Client: The target is a KfrA N-terminal DNA-binding domain-containing protein from Burkholderiaceae, possibly just one domain of it. The site is a mostly helical surface with a short loop, and the binder is a nanobody.

Target: MSAANTDTLARMRSALDQHTGGSLPAAELVKSWREAASALTLPPVFGQAMEELLRRLEMSAVFAQDSCSFSSTAVTDQLKRWLDKAATV

Starting nanobody: QVQLVESGGGLVQPGGSLRLSCVASGFTFSTTRDAFVGWFRQAPGKEREGLSLIRIGGDALTSYSDSVKGRFTISRDNAKNTVYLQMNSLKPEDTAVYYCVALLLRSGTVYKYWGQGTQVTVSS

Computed backbone of the complex, before any changes:
Amino acid sequence: MSAANTDTLARMRSALDQHTGGSLPAAELVKSWREAASALTLPPVFGQAMEELLRRLEMSAVFAQDSCSFSSTAVTDQLKRWLDKAATV
Amino acid sequence: QVQLVESGGGLVQPGGSLRLSCVASGFTFSTTRDAFVGWFRQAPGKEREGLSLIRIGGDALTSYSDSVKGRFTISRDNAKNTVYLQMNSLKPEDTAVYYCVALLLRSGTVYKYWGQGTQVTVSS
């Protein structure tokens, strides 16, 4: 268990909570996570999985810009699960 | 030039089904990474509503709005450069113009392209 990972994962979780609470736009969440991920020490599969989810969130957010009611809850739930798995490595 | 052409709209009774098609040109589904295609609708006097989104490259990942989840199914046929929206259990409130939308990532920018729309009318 890495102390450097713990602090970085906590910051990533805080950004996700801000996004789901409505105070952080999806673009800023994606930027925050990509920057933070460079400080993580994890097997490469984690970075690959994270990038797939962030890309989906980016595209979902652009899609939703013109909608009154489109949600990316499924993607944000998977980001929460990614954080949970990363914390156990 | 990217173009999207919708078809399959029409008049249907409540409880009925329709299948919309969106044929894309100007990019190729099988060779385009990180592209998404989806469906919007807009009824008269209402705001546009995003309904469903599918990833074109890689694994087909799908998303649905709560208003259509369980009733509508998005799918793709990469060989035909086509996305479909299967609409089941149609209700009068589904009456709208349905638009196909493509999201393409090119040189770090997401470009959004709209079709012209196809009318769906659900009425007894």

Consultant: Every structure and outcome here is a prediction, with no measured affinity behind it. Numbering is sequential along each chain, without an antibody scheme. Each mutant is made from the incumbent, the best design so far, and compared with it.

Client: What does p.Arg33His do? This CDR1 arginine has no steady contact with the target.

Consultant: The mutant scores about level with the incumbent, so arginine stays. Histidine finds no lasting partner either, which probably explains the tie.

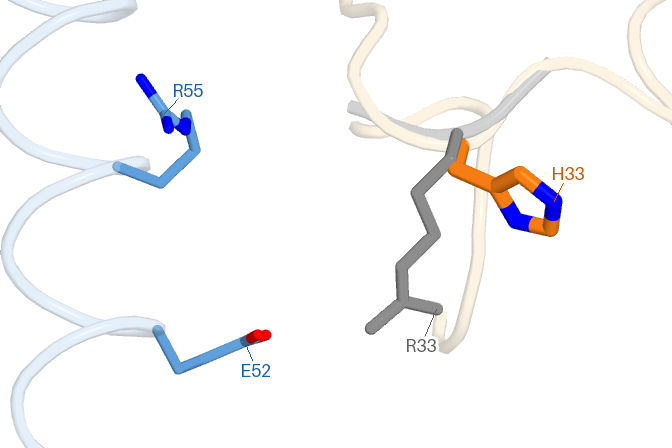
The p.Arg33His edit, with the old side chain gray, the new one orange, and target Glu52 and Arg55 blue. Here and below, any dashes link polar atoms that lie close in one sampled model; some don't hold up in repeat predictions, and the text doesn't count them.

Client: And p.Lys112Ile in CDR3? The lysine rests against target Val62, hydrogen-bonds to its backbone and forms a salt bridge with target Asp66.

Consultant: It is predicted to impair binding severely, and no reliable pose emerges. Isoleucine can supply neither the charge nor the hydrogen bond, a likely cause.

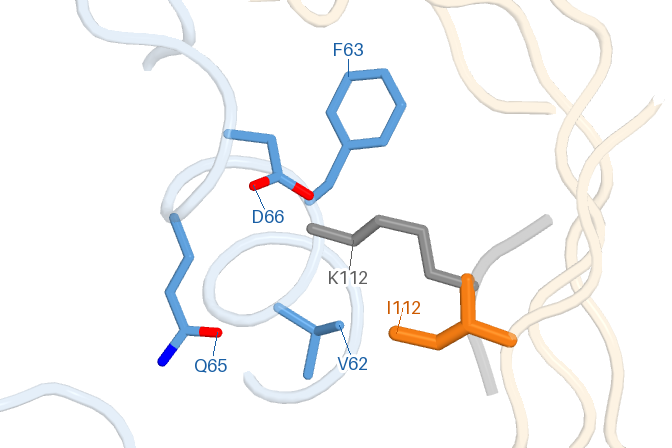
The p.Lys112Ile edit with target Val62, Phe63, Gln65 and Asp66.

Client: In CDR1, Phe36 lies against target Arg56 and Met59. What about p.Phe36Ile?

Consultant: That is expected to hurt badly, leaving the nanobody's placement uncertain. Isoleucine is shorter and branches near the backbone, so it may not reach that surface.

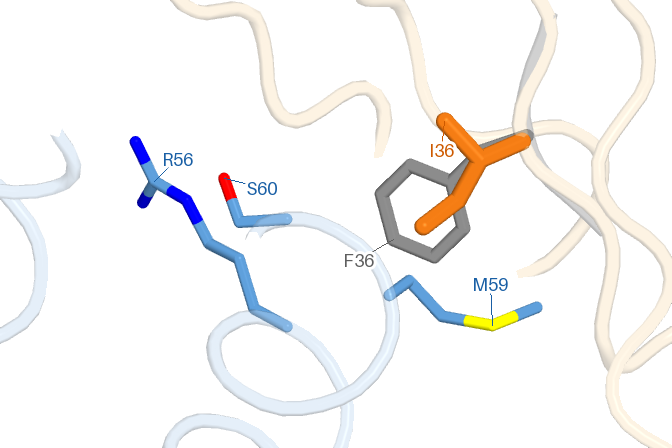
The p.Phe36Ile mutant laid onto the earlier design's pose, with target Arg56, Met59 and Ser60.

Client: Binder Arg55, in CDR2, forms a salt bridge with target Glu52. How does p.Arg55Asn fare?

Consultant: Predicted binding hardly changes, and the incumbent stands. Asparagine loses the bridge and only grazes target Arg56, suggesting that the arginine brings little net benefit.

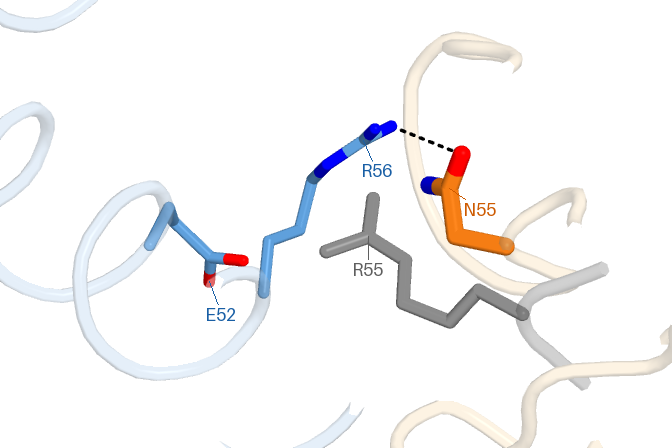
The p.Arg55Asn edit with target Glu52 and Arg56.

Client: What of p.Leu104Phe, where the CDR3 leucine just brushes target Met59?

Consultant: It scores below the incumbent, without a dependable pose. So faint a contact doesn't explain the loss.

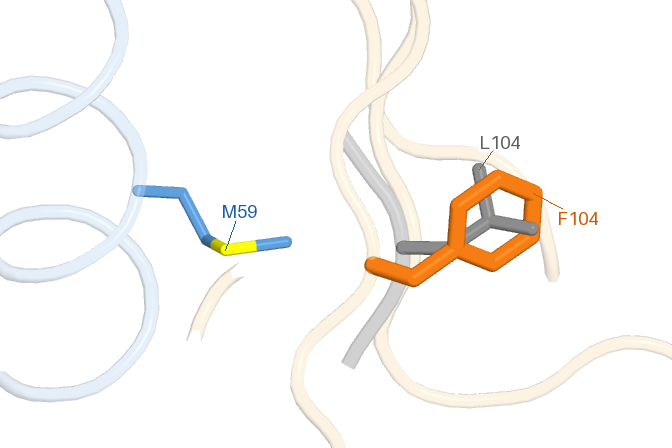
The p.Leu104Phe edit with target Met59.

Client: Leu53 in CDR2 sits against target Ser60 and Phe63. What happens with p.Leu53His?

Consultant: Predicted binding falls sharply, and the docking is unclear. A polar ring may be a poor substitute for leucine beside the target's phenylalanine.

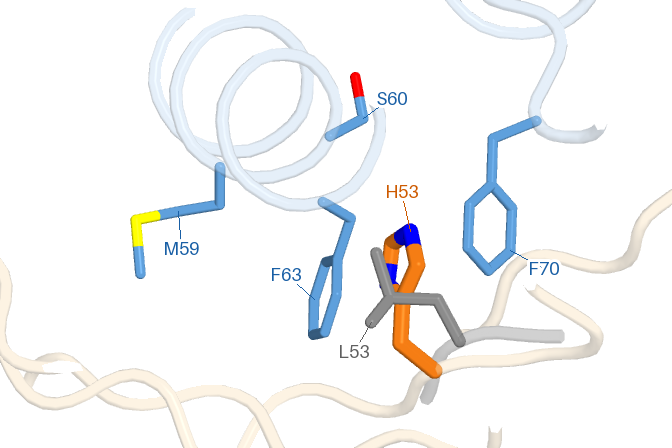
The p.Leu53His edit with target Met59, Ser60, Phe63 and Phe70.

Client: How about p.Phe36Met, replacing the ring that meets target Arg56 and Met59?

Consultant: It is predicted to improve binding and becomes the incumbent. Methionine nestles against target Met59 and Ser60. Elsewhere, binder Arg55, Leu61 and Leu103 gain packing with target Arg56, Gln78 and Val62 respectively, while binder Lys112 and Trp114 lose theirs with target Val62 and Asp66. A flexible, unbranched chain plausibly fits this helix better than a rigid ring or branched isoleucine.

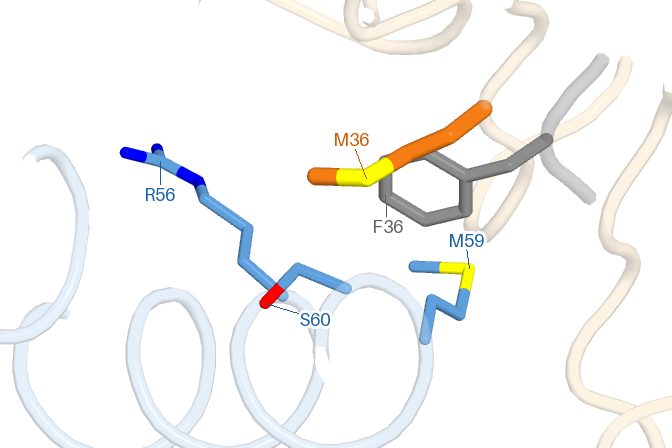
The p.Phe36Met edit with target Arg56, Met59 and Ser60.

Client: With Met36 carried forward, what does p.Leu105Val do? This CDR3 leucine contacts target Arg55 and Met59.

Consultant: It is expected to hurt. Valine keeps both partners, but packing shifts elsewhere: binder Arg55 and Leu61 lose it with target Arg56 and Gln78, while binder Lys112 and Trp114 regain theirs. The shorter chain may fit less snugly, though the contacts give no clear answer.

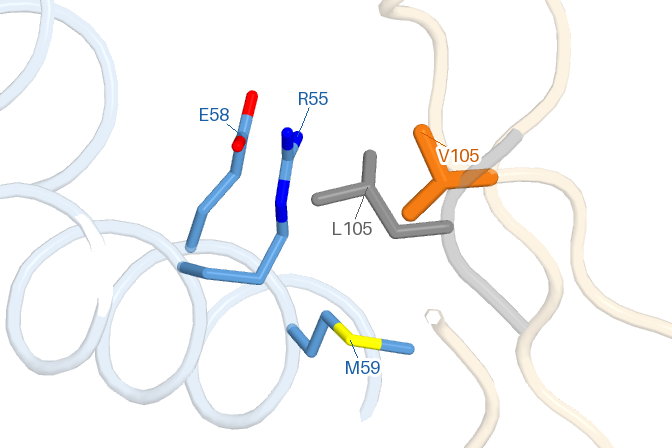
The p.Leu105Val edit with target Arg55, Glu58 and Met59.

Client: Gly38 in CDR1 only skims target Phe63. What about p.Gly38Val?

Consultant: The mutant scores far below the incumbent and has no trustworthy pose. Valine may take up room that the target's ring needs.

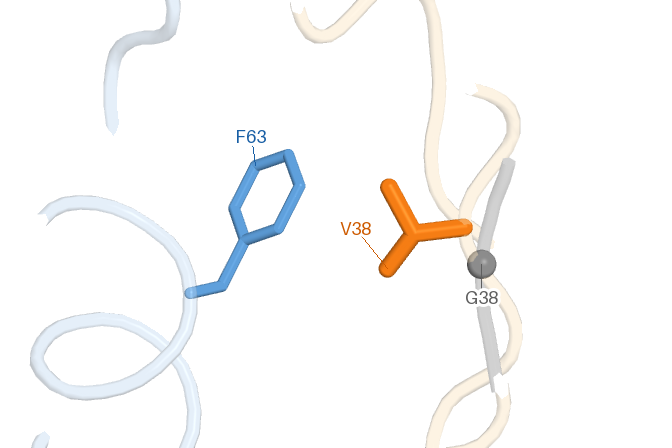
The p.Gly38Val edit with target Phe63.

Client: And p.Gly38Met, putting a flexible chain at that same light contact?

Consultant: This too is predicted to impair binding greatly, with no settled placement. Flexibility offers no rescue, which points to bulk as the likely problem.

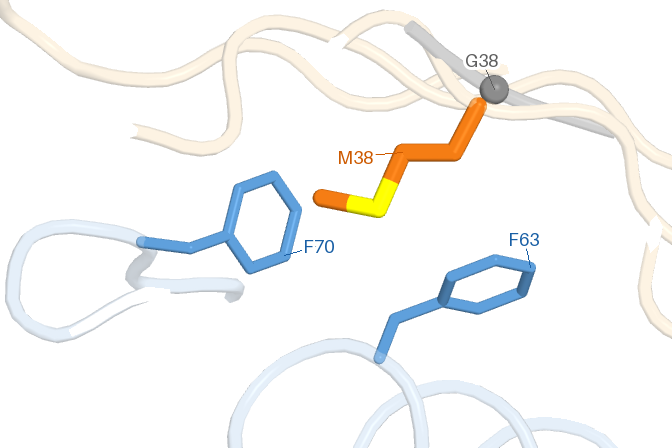
The p.Gly38Met edit with target Phe63 and Phe70.

Client: Returning to the leucine against target Ser60 and Phe63, how does p.Leu53Trp do?

Consultant: It is expected to hurt a great deal, and the complex cannot be modelled with confidence. Tryptophan is probably too large for the space.

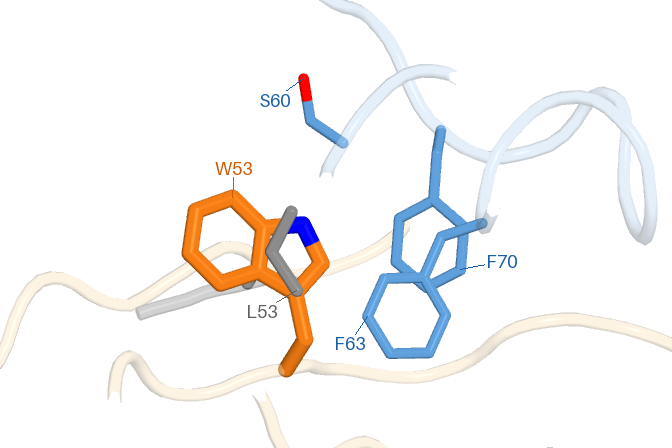
The p.Leu53Trp edit with target Ser60, Phe63 and Phe70.

Client: What about p.Leu53Phe, facing those same partners?

Consultant: Again the mutant scores far below the incumbent, its pose uncertain. Hydrophobicity alone seems insufficient; leucine's size and shape probably matter.

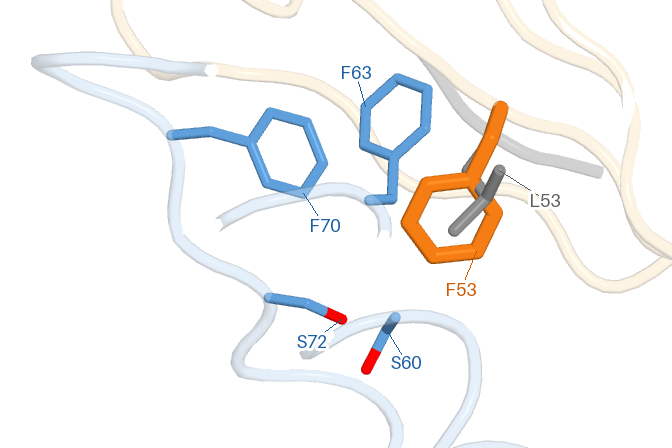
The p.Leu53Phe edit with target Ser60, Phe63, Phe70 and Ser72.

Client: Binder Arg55 now bridges to target Glu52 while pressing against the similarly charged target Arg56. What does p.Arg55Ala do?

Consultant: It is predicted to improve binding greatly, making this the new incumbent. Alanine scarcely reaches target Arg56, but binder Gly57 and Asp59 gain backbone hydrogen bonds to that residue, and binder Leu61 picks up target Val75. Removing a bulky positive neighbour may let CDR2 settle closer. Asparagine also removes the charge yet only ties, so small size may matter too, although that mutant has Phe36 and the comparison is imperfect.

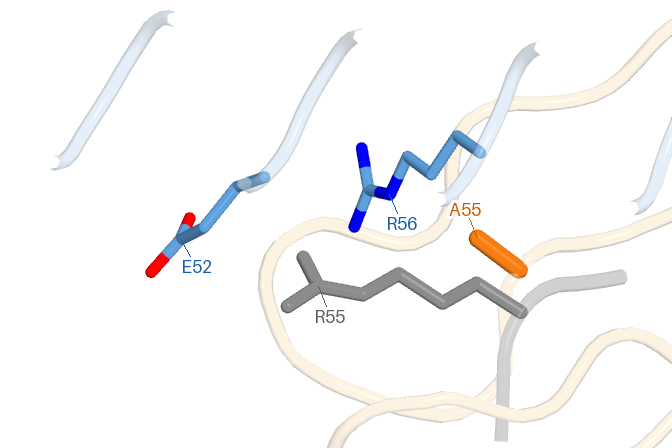
The p.Arg55Ala edit with target Glu52 and Arg56.

Client: With Met36 and Ala55 in place, binder Leu53 touches target Ser60, Phe63 and Phe70. How does p.Leu53Arg fare?

Consultant: Expect it to hurt badly. Arginine keeps those partners and hydrogen-bonds to the backbone of target Ser71. Other contacts appear too, but binder Val110 loses target Glu58 and Met59, and binder Ser63 loses target Phe70. Burying a charge among aromatic rings probably costs more than the new contacts repay.

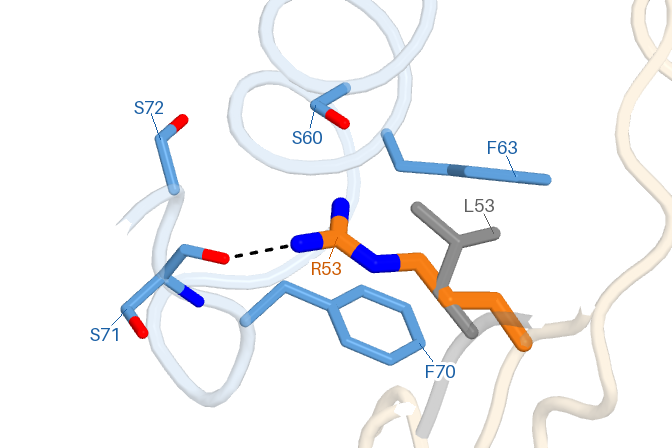
The p.Leu53Arg edit with target Ser60, Phe63, Phe70, Ser71 and Ser72.

Client: Asp34 in CDR1 leans on target Arg55 and forms a salt bridge with it. What about p.Asp34Thr?

Consultant: It scores about the same, so aspartate stays. Threonine only brushes target Arg55 and Met59, and binder Ser63 loses target Phe70. The bridge seems dispensable, perhaps because water competes for those charges.

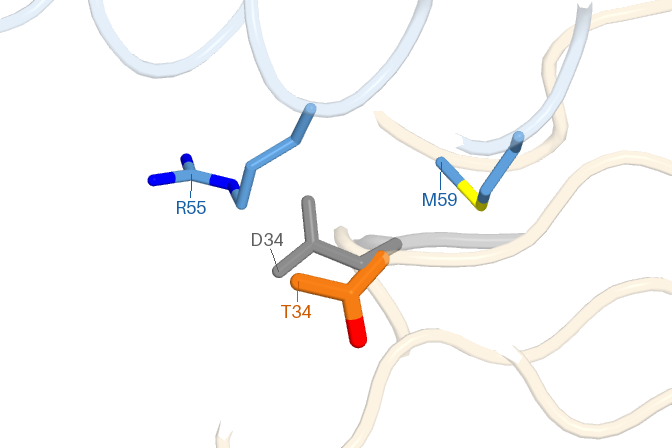
The p.Asp34Thr edit with target Arg55 and Met59.

Client: And p.Gly38Asn, at the glycine that grazes target Phe63?

Consultant: It is predicted to impair binding heavily. Asparagine packs against that ring, and binder Ser65 gains target Phe70. However, binder Leu53 and Val110 lose target Ser60 and Glu58, and binder Lys112 loses its hydrogen bond to target Val62. As with valine and methionine, added bulk may disturb the surrounding fit.

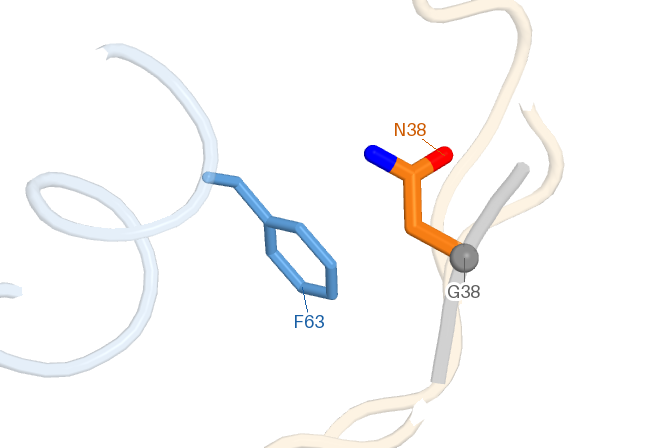
The p.Gly38Asn edit with target Phe63.

Client: Leu61 in CDR2 lies against target Ala74, Val75 and Gln78. What does p.Leu61Tyr do?

Consultant: This mutant scores below the incumbent. Tyrosine retains those contacts, reaches target Arg56 and hydrogen-bonds to the backbone of target Val75. Yet binder Gly57 loses its bond to target Arg56, and binder Ser63 parts from target Phe70. The larger ring may displace CDR2.

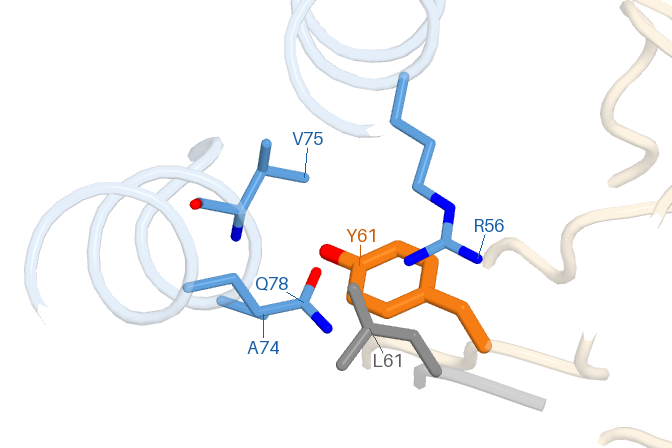
The p.Leu61Tyr edit with target Arg56, Ala74, Val75 and Gln78.

Client: Which design comes out best overall?

Consultant: The one carrying p.Phe36Met and p.Arg55Ala. It scores far above the start, and its interface is predicted with confidence.

Final nanobody: QVQLVESGGGLVQPGGSLRLSCVASGFTFSTTRDAMVGWFRQAPGKEREGLSLIAIGGDALTSYSDSVKGRFTISRDNAKNTVYLQMNSLKPEDTAVYYCVALLLRSGTVYKYWGQGTQVTVSS

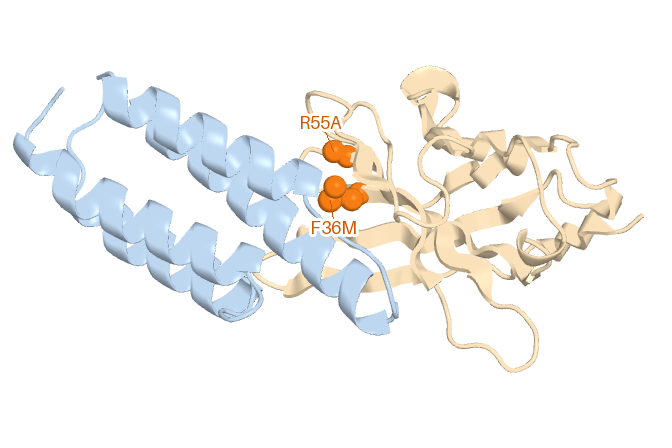
The whole final complex, with the target pale blue, the binder pale orange, and the side chains that differ from the start as orange spheres.

Client: So what does this target want from a binder?

Consultant: The predictions favor a closely fitted nonpolar surface over target Met59, Phe63 and Phe70. On the binder, that means flexible methionine at 36, leucine at 53 and 105, and glycine at 38, apparently to leave room. Binder Phe40, Leu103 and Val110 also line this surface, though no mutant tests them.

Around that core, they favor binder Lys112 to engage target Asp66 and the backbone of target Val62, and binder Leu61 against the helix bearing target Val75. Small, neutral alanine is preferred at binder position 55, where it seems to let CDR2 hydrogen-bond to target Arg56.

They disfavor rings or arginine at binder position 53, added bulk at 38, isoleucine at 36 or 112, valine at 105, tyrosine at 61 and phenylalanine at 104. Salt bridges need individual judgment: those from binder positions 34 and 55 appear expendable, whereas replacing Lys112 is predicted to be very costly.